# Fitting a nanobody to a DUF2470 domain-containing protein

This site poses a problem of mixed chemistry. On the target, a DUF2470 domain-containing protein from Cyanobacteriota, helical leucine and isoleucine side chains and a loop phenylalanine lie among acids, amides and exposed backbone. A binder must cover the nonpolar surfaces without leaving buried polar groups unpaired.

Target sequence: MSGSISKNISDRICKHMNEDHIDALLIYAQVYGSVEDASAAQMQAIDNHGMDLNVQVFDGAAVPVRINFDHTLSDAEDAHHTLIEMVKRARQSPRSPHQAMSKSRL

Starting nanobody: EVQLVESGGGLVQPGGSLTLSCAASGSSVSILPAAWYRQAPGKKRELVAGISLLGTLRYMDSVKGRFTISRDNAKNSVYLQMNSLRAEDTAVYYCAASLAGRGSRLYWGQGTLVTVSS

All structures and binding outcomes here are computed predictions, with no affinity measurements behind them. Residues are numbered sequentially along each chain, without an antibody numbering scheme. Substitutions are always in the binder, and each candidate is built from and compared with the current lead, the best design so far.

## Candidate 1: p.Pro33Ala, p.Ala100Leu, p.Ser104Ala

Binder Pro33 in CDR1 rests against target Leu26, Ser39 and Phe58. In CDR3, Ala100 has no stable partner, and Ser104 hydrogen-bonds to target Gln42.

Predicted binding is greatly improved, and this becomes the current lead. The pose shifts: Ala33 keeps only target Ser39, while Leu100 reaches target Asp23. Ala104 nestles against target Asn18, Ile22 and Gln42, its backbone hydrogen-bonding to Gln42 and to the Asn18 backbone. Binder Leu32 and Leu106 gain target Asp23 and Ser39, respectively. Smaller residues at 33 and 104 may allow closer seating, though no substitution can be credited alone.

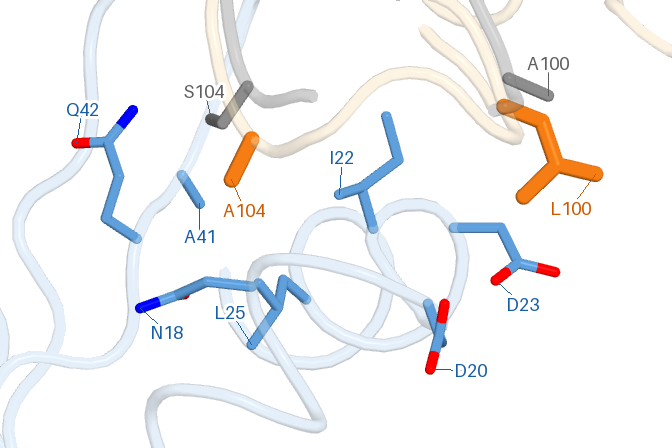
p.Ser104Ala and p.Ala100Leu near target Asn18, Ile22, Asp23 and Gln42, with old side chains gray, new ones orange and target residues blue. The close-ups each come from a single predicted structure, whose polar contacts are dashed; the text follows the consensus of the predictions, so the two can differ.

## Candidate 2: p.Ser52Thr, p.Leu54Asp, p.Leu106Lys

In CDR2, Ser52 hydrogen-bonds to target Gln30 and touches Phe58. Binder Leu54 lies against Gln30, its backbone bonding to target Gln30 and Arg95. CDR3 Leu106 covers target Ser39 and Ala40.

The set is predicted to impair binding severely, and no reliable pose emerges. Replacing contacting leucines with charges may carry a desolvation cost.

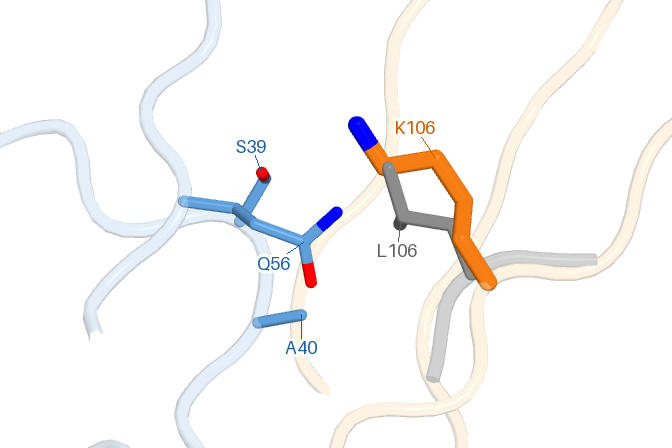
p.Leu106Lys laid onto the earlier design's pose, beside target Ser39, Ala40 and Gln56.

## Candidate 3: p.Ser52Thr, p.Leu54Gly, p.Ala104Ser

Binder Ser52 and Leu54 both engage target Gln30, while Ala104 sits against target Asn18, Ile22 and Gln42.

Predicted binding is sharply reduced, with the nanobody's placement uncertain. Glycine removes a packing side chain, threonine adds a branch and serine adds a hydroxyl in close quarters; any could be responsible.

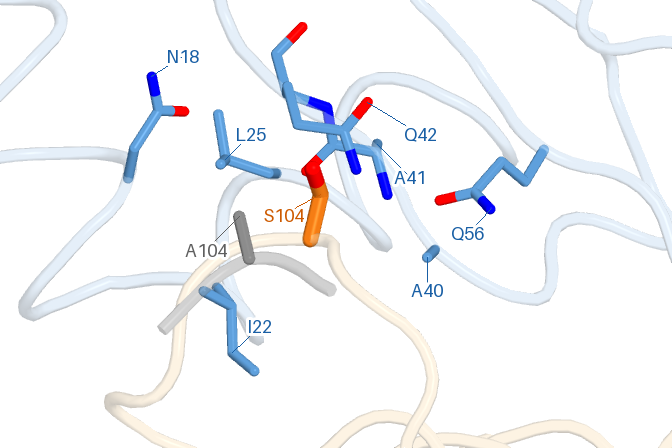
p.Ala104Ser laid onto the earlier design's pose, near target Asn18, Ile22 and Gln42.

## Candidate 4: p.Ser52Met, p.Ser98Gly, p.Gly103Tyr

Binder Ser52 hydrogen-bonds to target Gln30, and CDR3 Ser98 to the backbone of target Ser39. Binder Gly103 grazes target Asn18, Glu19 and Ile22.

A large reduction in predicted binding follows, without a dependable model of the complex. Removing the serine hydroxyls plausibly costs hydrogen bonds, and tyrosine may not fit where glycine does.

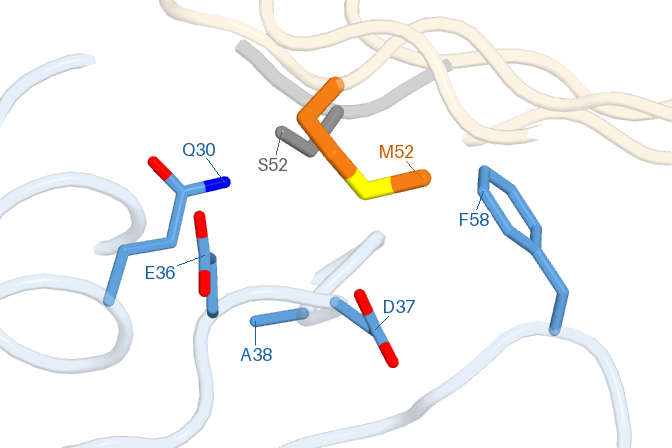
p.Ser52Met among target Gln30, Glu36, Asp37 and Phe58.

## Candidate 5: p.Leu54Ser

Binder Leu54 leans on target Gln30 and uses its backbone to hydrogen-bond to target Gln30 and Arg95.

This substitution alone is predicted to impair binding greatly, leaving the pose unresolved. Serine has the same backbone groups, so the leucine side chain probably matters, perhaps by covering Gln30 or shaping CDR2. That would also fit the aspartate and glycine variants.

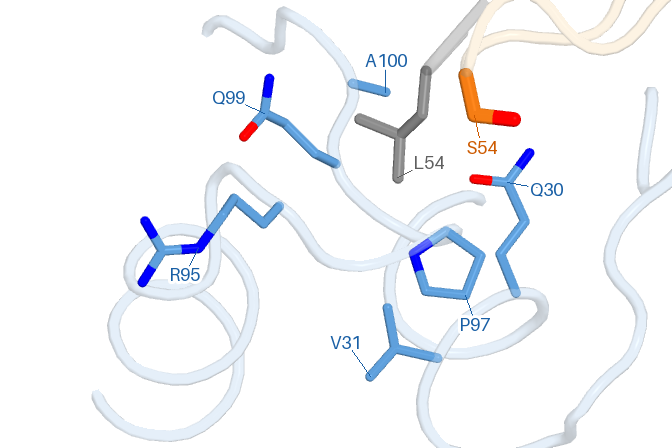
p.Leu54Ser near target Gln30, Val31 and Arg95.

## Candidate 6: p.Arg102Leu

Arg102 in CDR3 makes no lasting contact with the target.

Predicted binding is improved, and p.Arg102Leu joins the current lead. Leu102 brushes target Asn18, Glu19 and Ile22, and binder Thr56 gains a hydrogen bond to the backbone of target Glu36. A shorter, uncharged side chain may settle more easily beside the helix, though such light contact explains little.

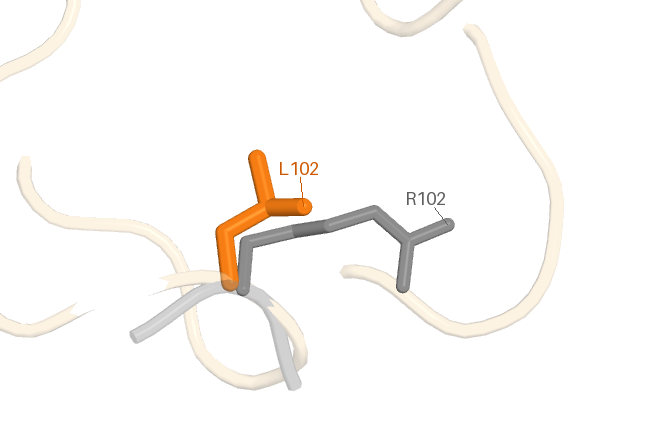
p.Arg102Leu, with no target residue close enough to draw.

## Candidate 7: p.Ala33Ile, p.Leu106Met

Binder Ala33 and Leu106 both touch target Ser39.

For this pair, predicted binding is greatly reduced. Ile33 reaches target Leu26, Ser39 and Phe58, but Met106 disengages and the pose moves. Binder Tyr37 and Ser98 lose their hydrogen bonds to the target backbone at Phe58 and Ser39. Tyr37 bonds to target Asp59 instead, and binder Ser52 trades target Phe58 for Asp37. Bulk at 33 may push the binder out of register, although the methionine could contribute.

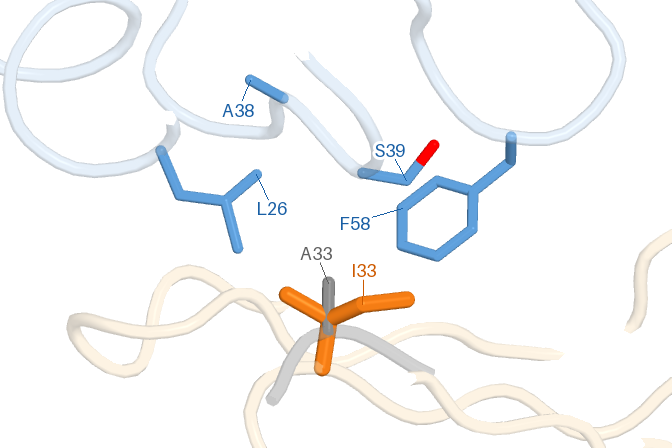
p.Ala33Ile beside target Leu26, Ala38, Ser39 and Phe58.

## Candidate 8: p.Ala33Pro, p.Leu100Tyr

Binder Ala33 meets target Ser39, and Leu100 lies against target Asp23.

Together the substitutions are predicted to impair binding severely, and the nanobody cannot be placed reliably. This is consistent with a preference for a small residue at 33, but the aromatic ring at 100 is an equally possible cause.

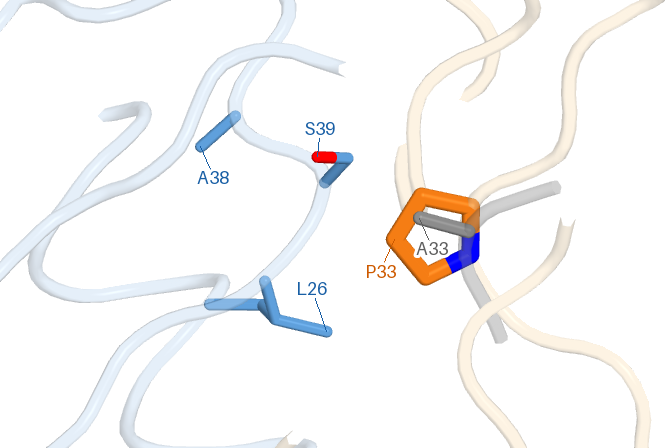
p.Ala33Pro near target Leu26, Ala38 and Ser39.

## Candidate 9: p.Leu32Thr

CDR1 Leu32 spans Ile22, Asp23 and Leu26 on a target helix.

Predicted binding is much reduced. Thr32 only skims Ile22 and Leu26, and binder Thr56 loses its bond to the target Glu36 backbone. Threonine is probably too short and polar to cover this largely hydrophobic patch.

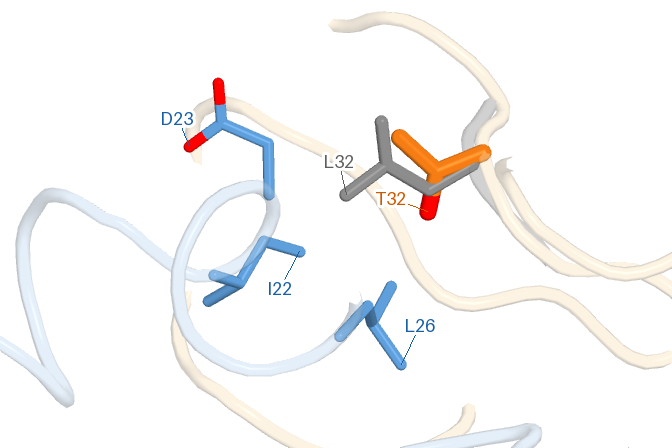
p.Leu32Thr facing target Ile22, Asp23 and Leu26.

## Candidate 10: p.Arg105Val

CDR3 Arg105 makes only glancing contact with target Ala40.

The substitution is predicted to impair binding greatly. Val105 keeps the same faint contact, so the contacts do not explain the result. An effect on loop shape is possible.

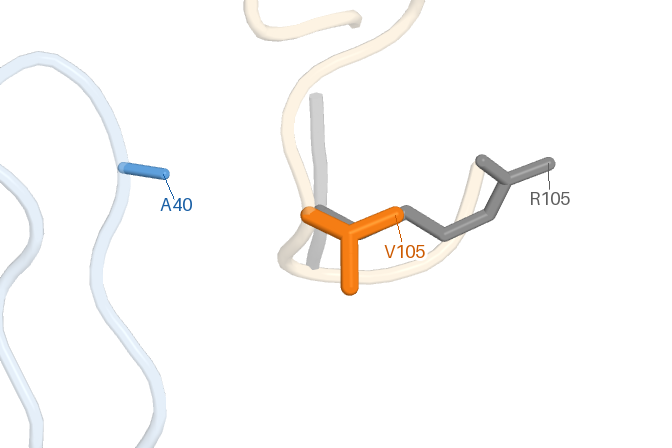
p.Arg105Val beside target Ala40.

## Candidate 11: p.Leu32Ile, p.Ile51Val, p.Thr56Pro

Binder Leu32 covers target Ile22, Asp23 and Leu26, and Ile51 grazes target Phe58. CDR2 Thr56 hydrogen-bonds to target Gln30 and Glu36, including the latter's backbone.

Predicted binding is strongly reduced. Ile32 and Val51 keep their partners, whereas Pro56 touches Glu36 without hydrogen bonds. Binder Ser52 also loses its bond to Gln30, and Leu106 leaves target Ser39. Proline, lacking both a hydroxyl and a backbone NH, is the likeliest cause, but is not tested alone.

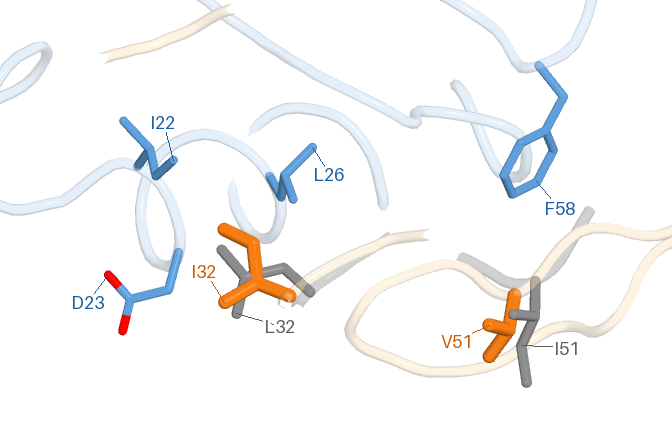
p.Leu32Ile and p.Ile51Val with target Ile22, Asp23, Leu26 and Phe58.

## Candidate 12: p.Leu102Phe

Binder Leu102 lightly contacts target Asn18, Glu19 and Ile22.

Here predicted binding is reduced. Phe102 finds no stable partner, binder Ala104 loses target Ile22, and Thr56 loses its bond to the target Glu36 backbone. Hydrophobicity alone seems insufficient at 102; the rigid ring may fit less well than leucine.

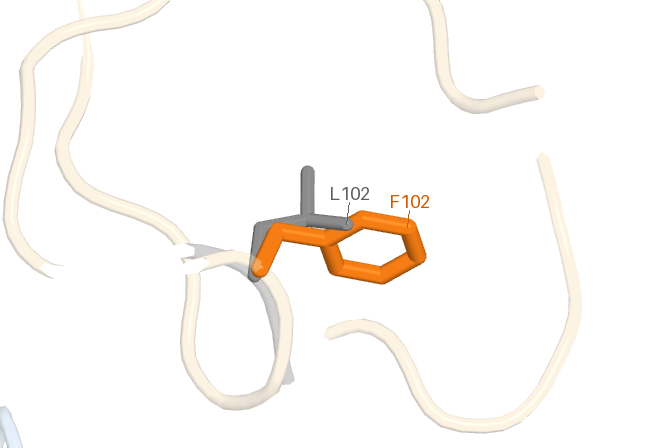
p.Leu102Phe, with no target residue within drawing range.

## Candidate 13: p.Ser52Arg, p.Leu100Phe

Binder Ser52 sits by target Gln30 and Phe58, while Leu100 contacts target Asp23.

The combination greatly reduces predicted binding and yields no trustworthy pose. Despite nearby target acids, arginine may be too large for the serine's space. The phenylalanine's share is unknown.

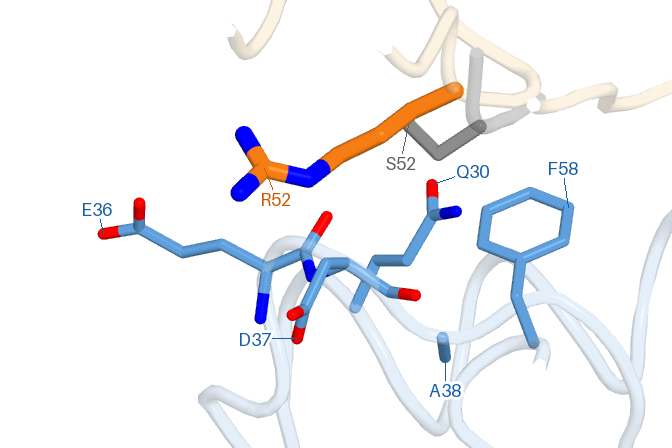
p.Ser52Arg near target Gln30, Glu36, Asp37 and Phe58.

## Candidate 14: p.Ser52Arg, p.Leu53Phe, p.Leu99Tyr

Binder Ser52 bonds to target Gln30, and neighbouring Leu53 rests on target Asp23, Leu26 and Ile27. CDR3 Leu99 just reaches target Ile22.

Binding is predicted to be severely impaired, and the arrangement is uncertain. Arg52 recurs from the previous candidate, so little can be concluded about either aromatic substitution.

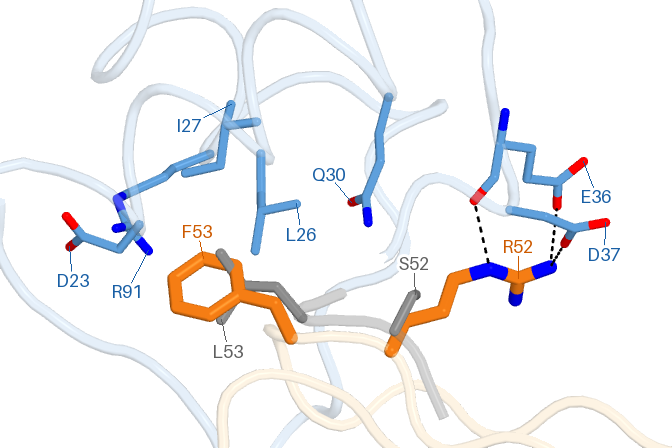
p.Leu53Phe and p.Ser52Arg near target Asp23, Leu26, Ile27 and Gln30.

## Candidate 15: p.Leu99Thr, p.Leu102Ala, p.Ala104Tyr

Binder Leu99 and Leu102 brush the target around Ile22, while Ala104 fits against target Asn18 and Ile22.

Predicted binding is reduced by a wide margin. Thr99 still grazes Ile22, Ala102 disengages, and Tyr104 exchanges the helix contacts for packing and a hydrogen bond with target Gln42. Binder Ala33 gains target Phe58. Loosening CDR3 from the helix may outweigh these gains.

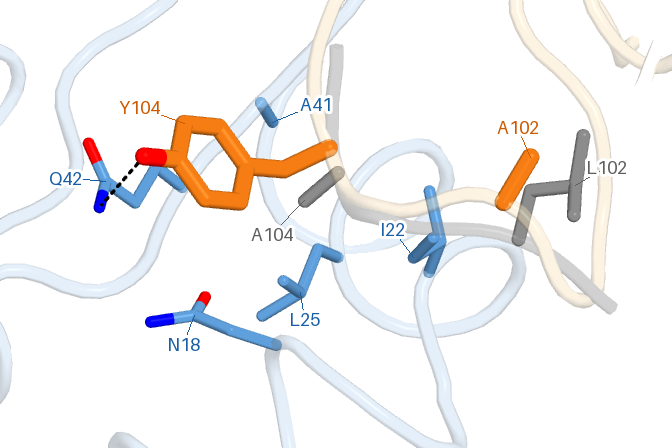
p.Ala104Tyr and p.Leu102Ala with target Asn18, Ile22 and Gln42.

## Candidate 16: p.Leu32Met, p.Leu99Trp

Binder Leu32 lies across target Ile22, Asp23 and Leu26, with Leu99 at the edge of the same Ile22.

These substitutions are predicted to impair binding greatly, and no clear pose results. Since both positions border Ile22, a longer chain and a bulky indole may crowd that region.

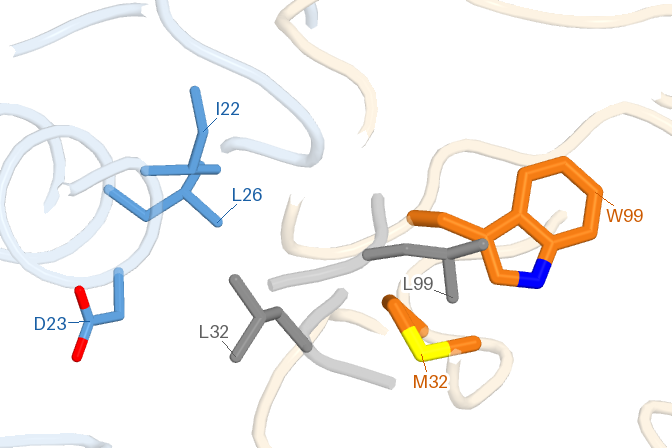
p.Leu32Met and p.Leu99Trp beside target Ile22, Asp23 and Leu26.

## Candidate 17: p.Ser28Thr

Ser28 in CDR1 has no persistent target partner.

Predicted binding is essentially unchanged, so the current lead keeps its serine. Thr28 also makes no lasting contact, which probably explains why the extra methyl group matters little.

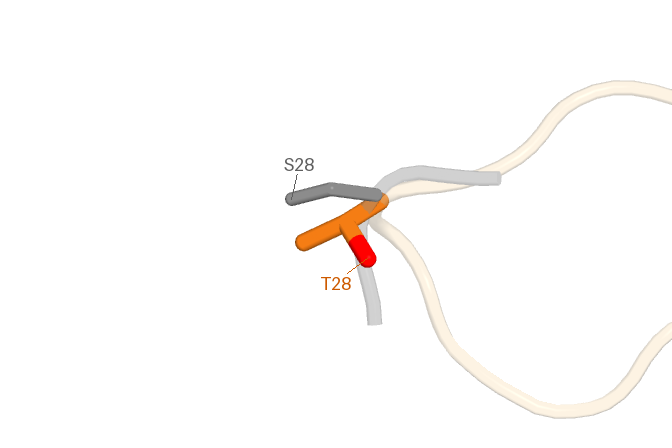
p.Ser28Thr, with no target residue near enough to show.

## Candidate 18: p.Ser30Arg, p.Leu53Tyr

CDR1 Ser30 has no regular target contact, while binder Leu53 covers target Asp23, Leu26 and Ile27.

The pair is predicted to improve binding, and both enter the current lead. Arg30 remains unengaged. Tyr53 preserves the leucine's contacts and adds a hydrogen bond from its backbone to target Gln30. The ring may seat CDR2 better on the helix, but a longer-range attraction between Arg30 and the target's acids cannot be excluded.

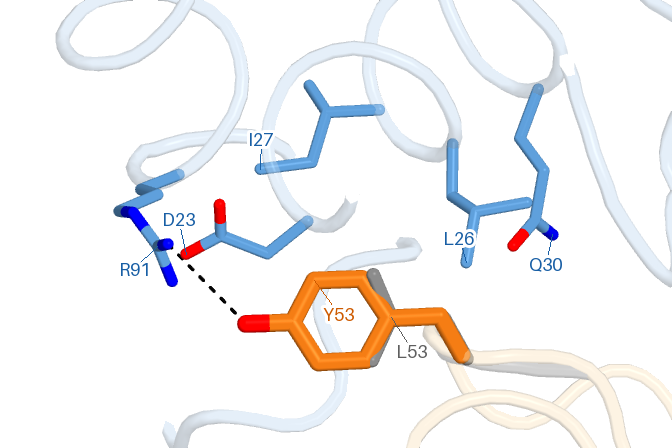
p.Leu53Tyr with target Asp23, Leu26, Ile27, Gln30 and Arg91.

## Candidate 19: p.Ser52His, p.Tyr53Arg

Binder Ser52 hydrogen-bonds to target Gln30 and the Glu36 backbone, and touches Phe58. Binder Tyr53 lies on target Asp23, Leu26 and Ile27, its backbone bonding to Gln30.

Predicted binding is greatly reduced, with no credible placement. Histidine may crowd position 52, like the other larger residues tried there, while arginine would bring charge onto a partly hydrophobic surface.

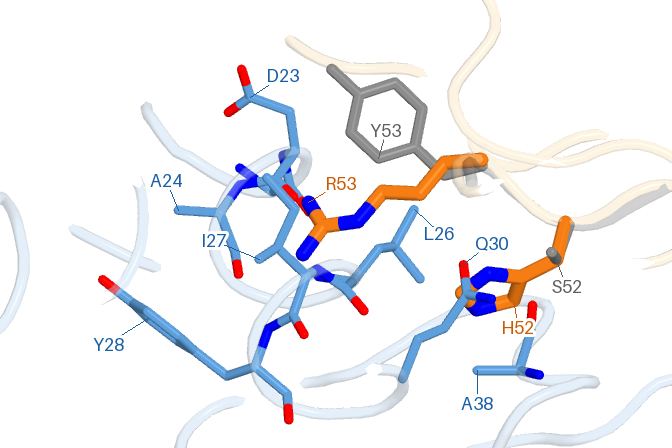
p.Ser52His and p.Tyr53Arg laid onto the earlier design's pose, near target Asp23, Leu26, Ile27 and Gln30.

## The final design and what the target favors

Candidate 18 is the best design overall, with predicted binding greatly improved over the start and a confidently modelled interface. It carries p.Ser30Arg, p.Pro33Ala, p.Leu53Tyr, p.Ala100Leu, p.Arg102Leu and p.Ser104Ala.

Final sequence: EVQLVESGGGLVQPGGSLTLSCAASGSSVRILAAAWYRQAPGKKRELVAGISYLGTLRYMDSVKGRFTISRDNAKNSVYLQMNSLRAEDTAVYYCAASLLGLGARLYWGQGTLVTVSS

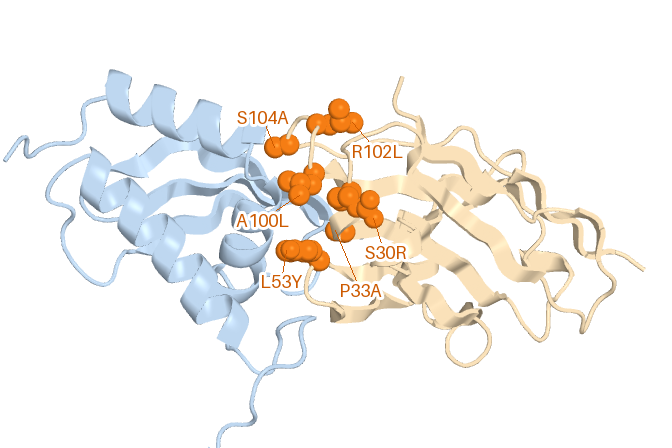
The final complex, with the target pale blue, the binder pale orange and side chains differing from the start as orange spheres.

The predictions favor nonpolar cover for the target helix from Ile22 to Gln30, supplied by binder Leu32, Leu54, Leu100 and the Tyr53 ring. Single substitutions support leucine at 32 and 54, and also at the peripheral position 102.

They also favor small residues where the chains approach closely: alanine at 33 and 104, and serine at 52, although this evidence comes from combined substitutions. Hydroxyl-bearing binder residues pair with exposed target backbone: Tyr37 with Phe58, Ser52 and Thr56 with Glu36, and Ser98 with Ser39. Binder Ala35 and Leu47 contact target Phe58, and binder Arg58 forms a salt bridge with target Asp37; like Tyr37, these positions are never varied.

The predictions argue against short polar replacements for Leu32 or Leu54, bulk at 33, 52 or 104, proline at 56, phenylalanine at 102 and valine in place of Arg105. Overall, they favor a binder that covers the helix while staying close enough to keep its hydrogen bonds to Gln30 and the target backbone.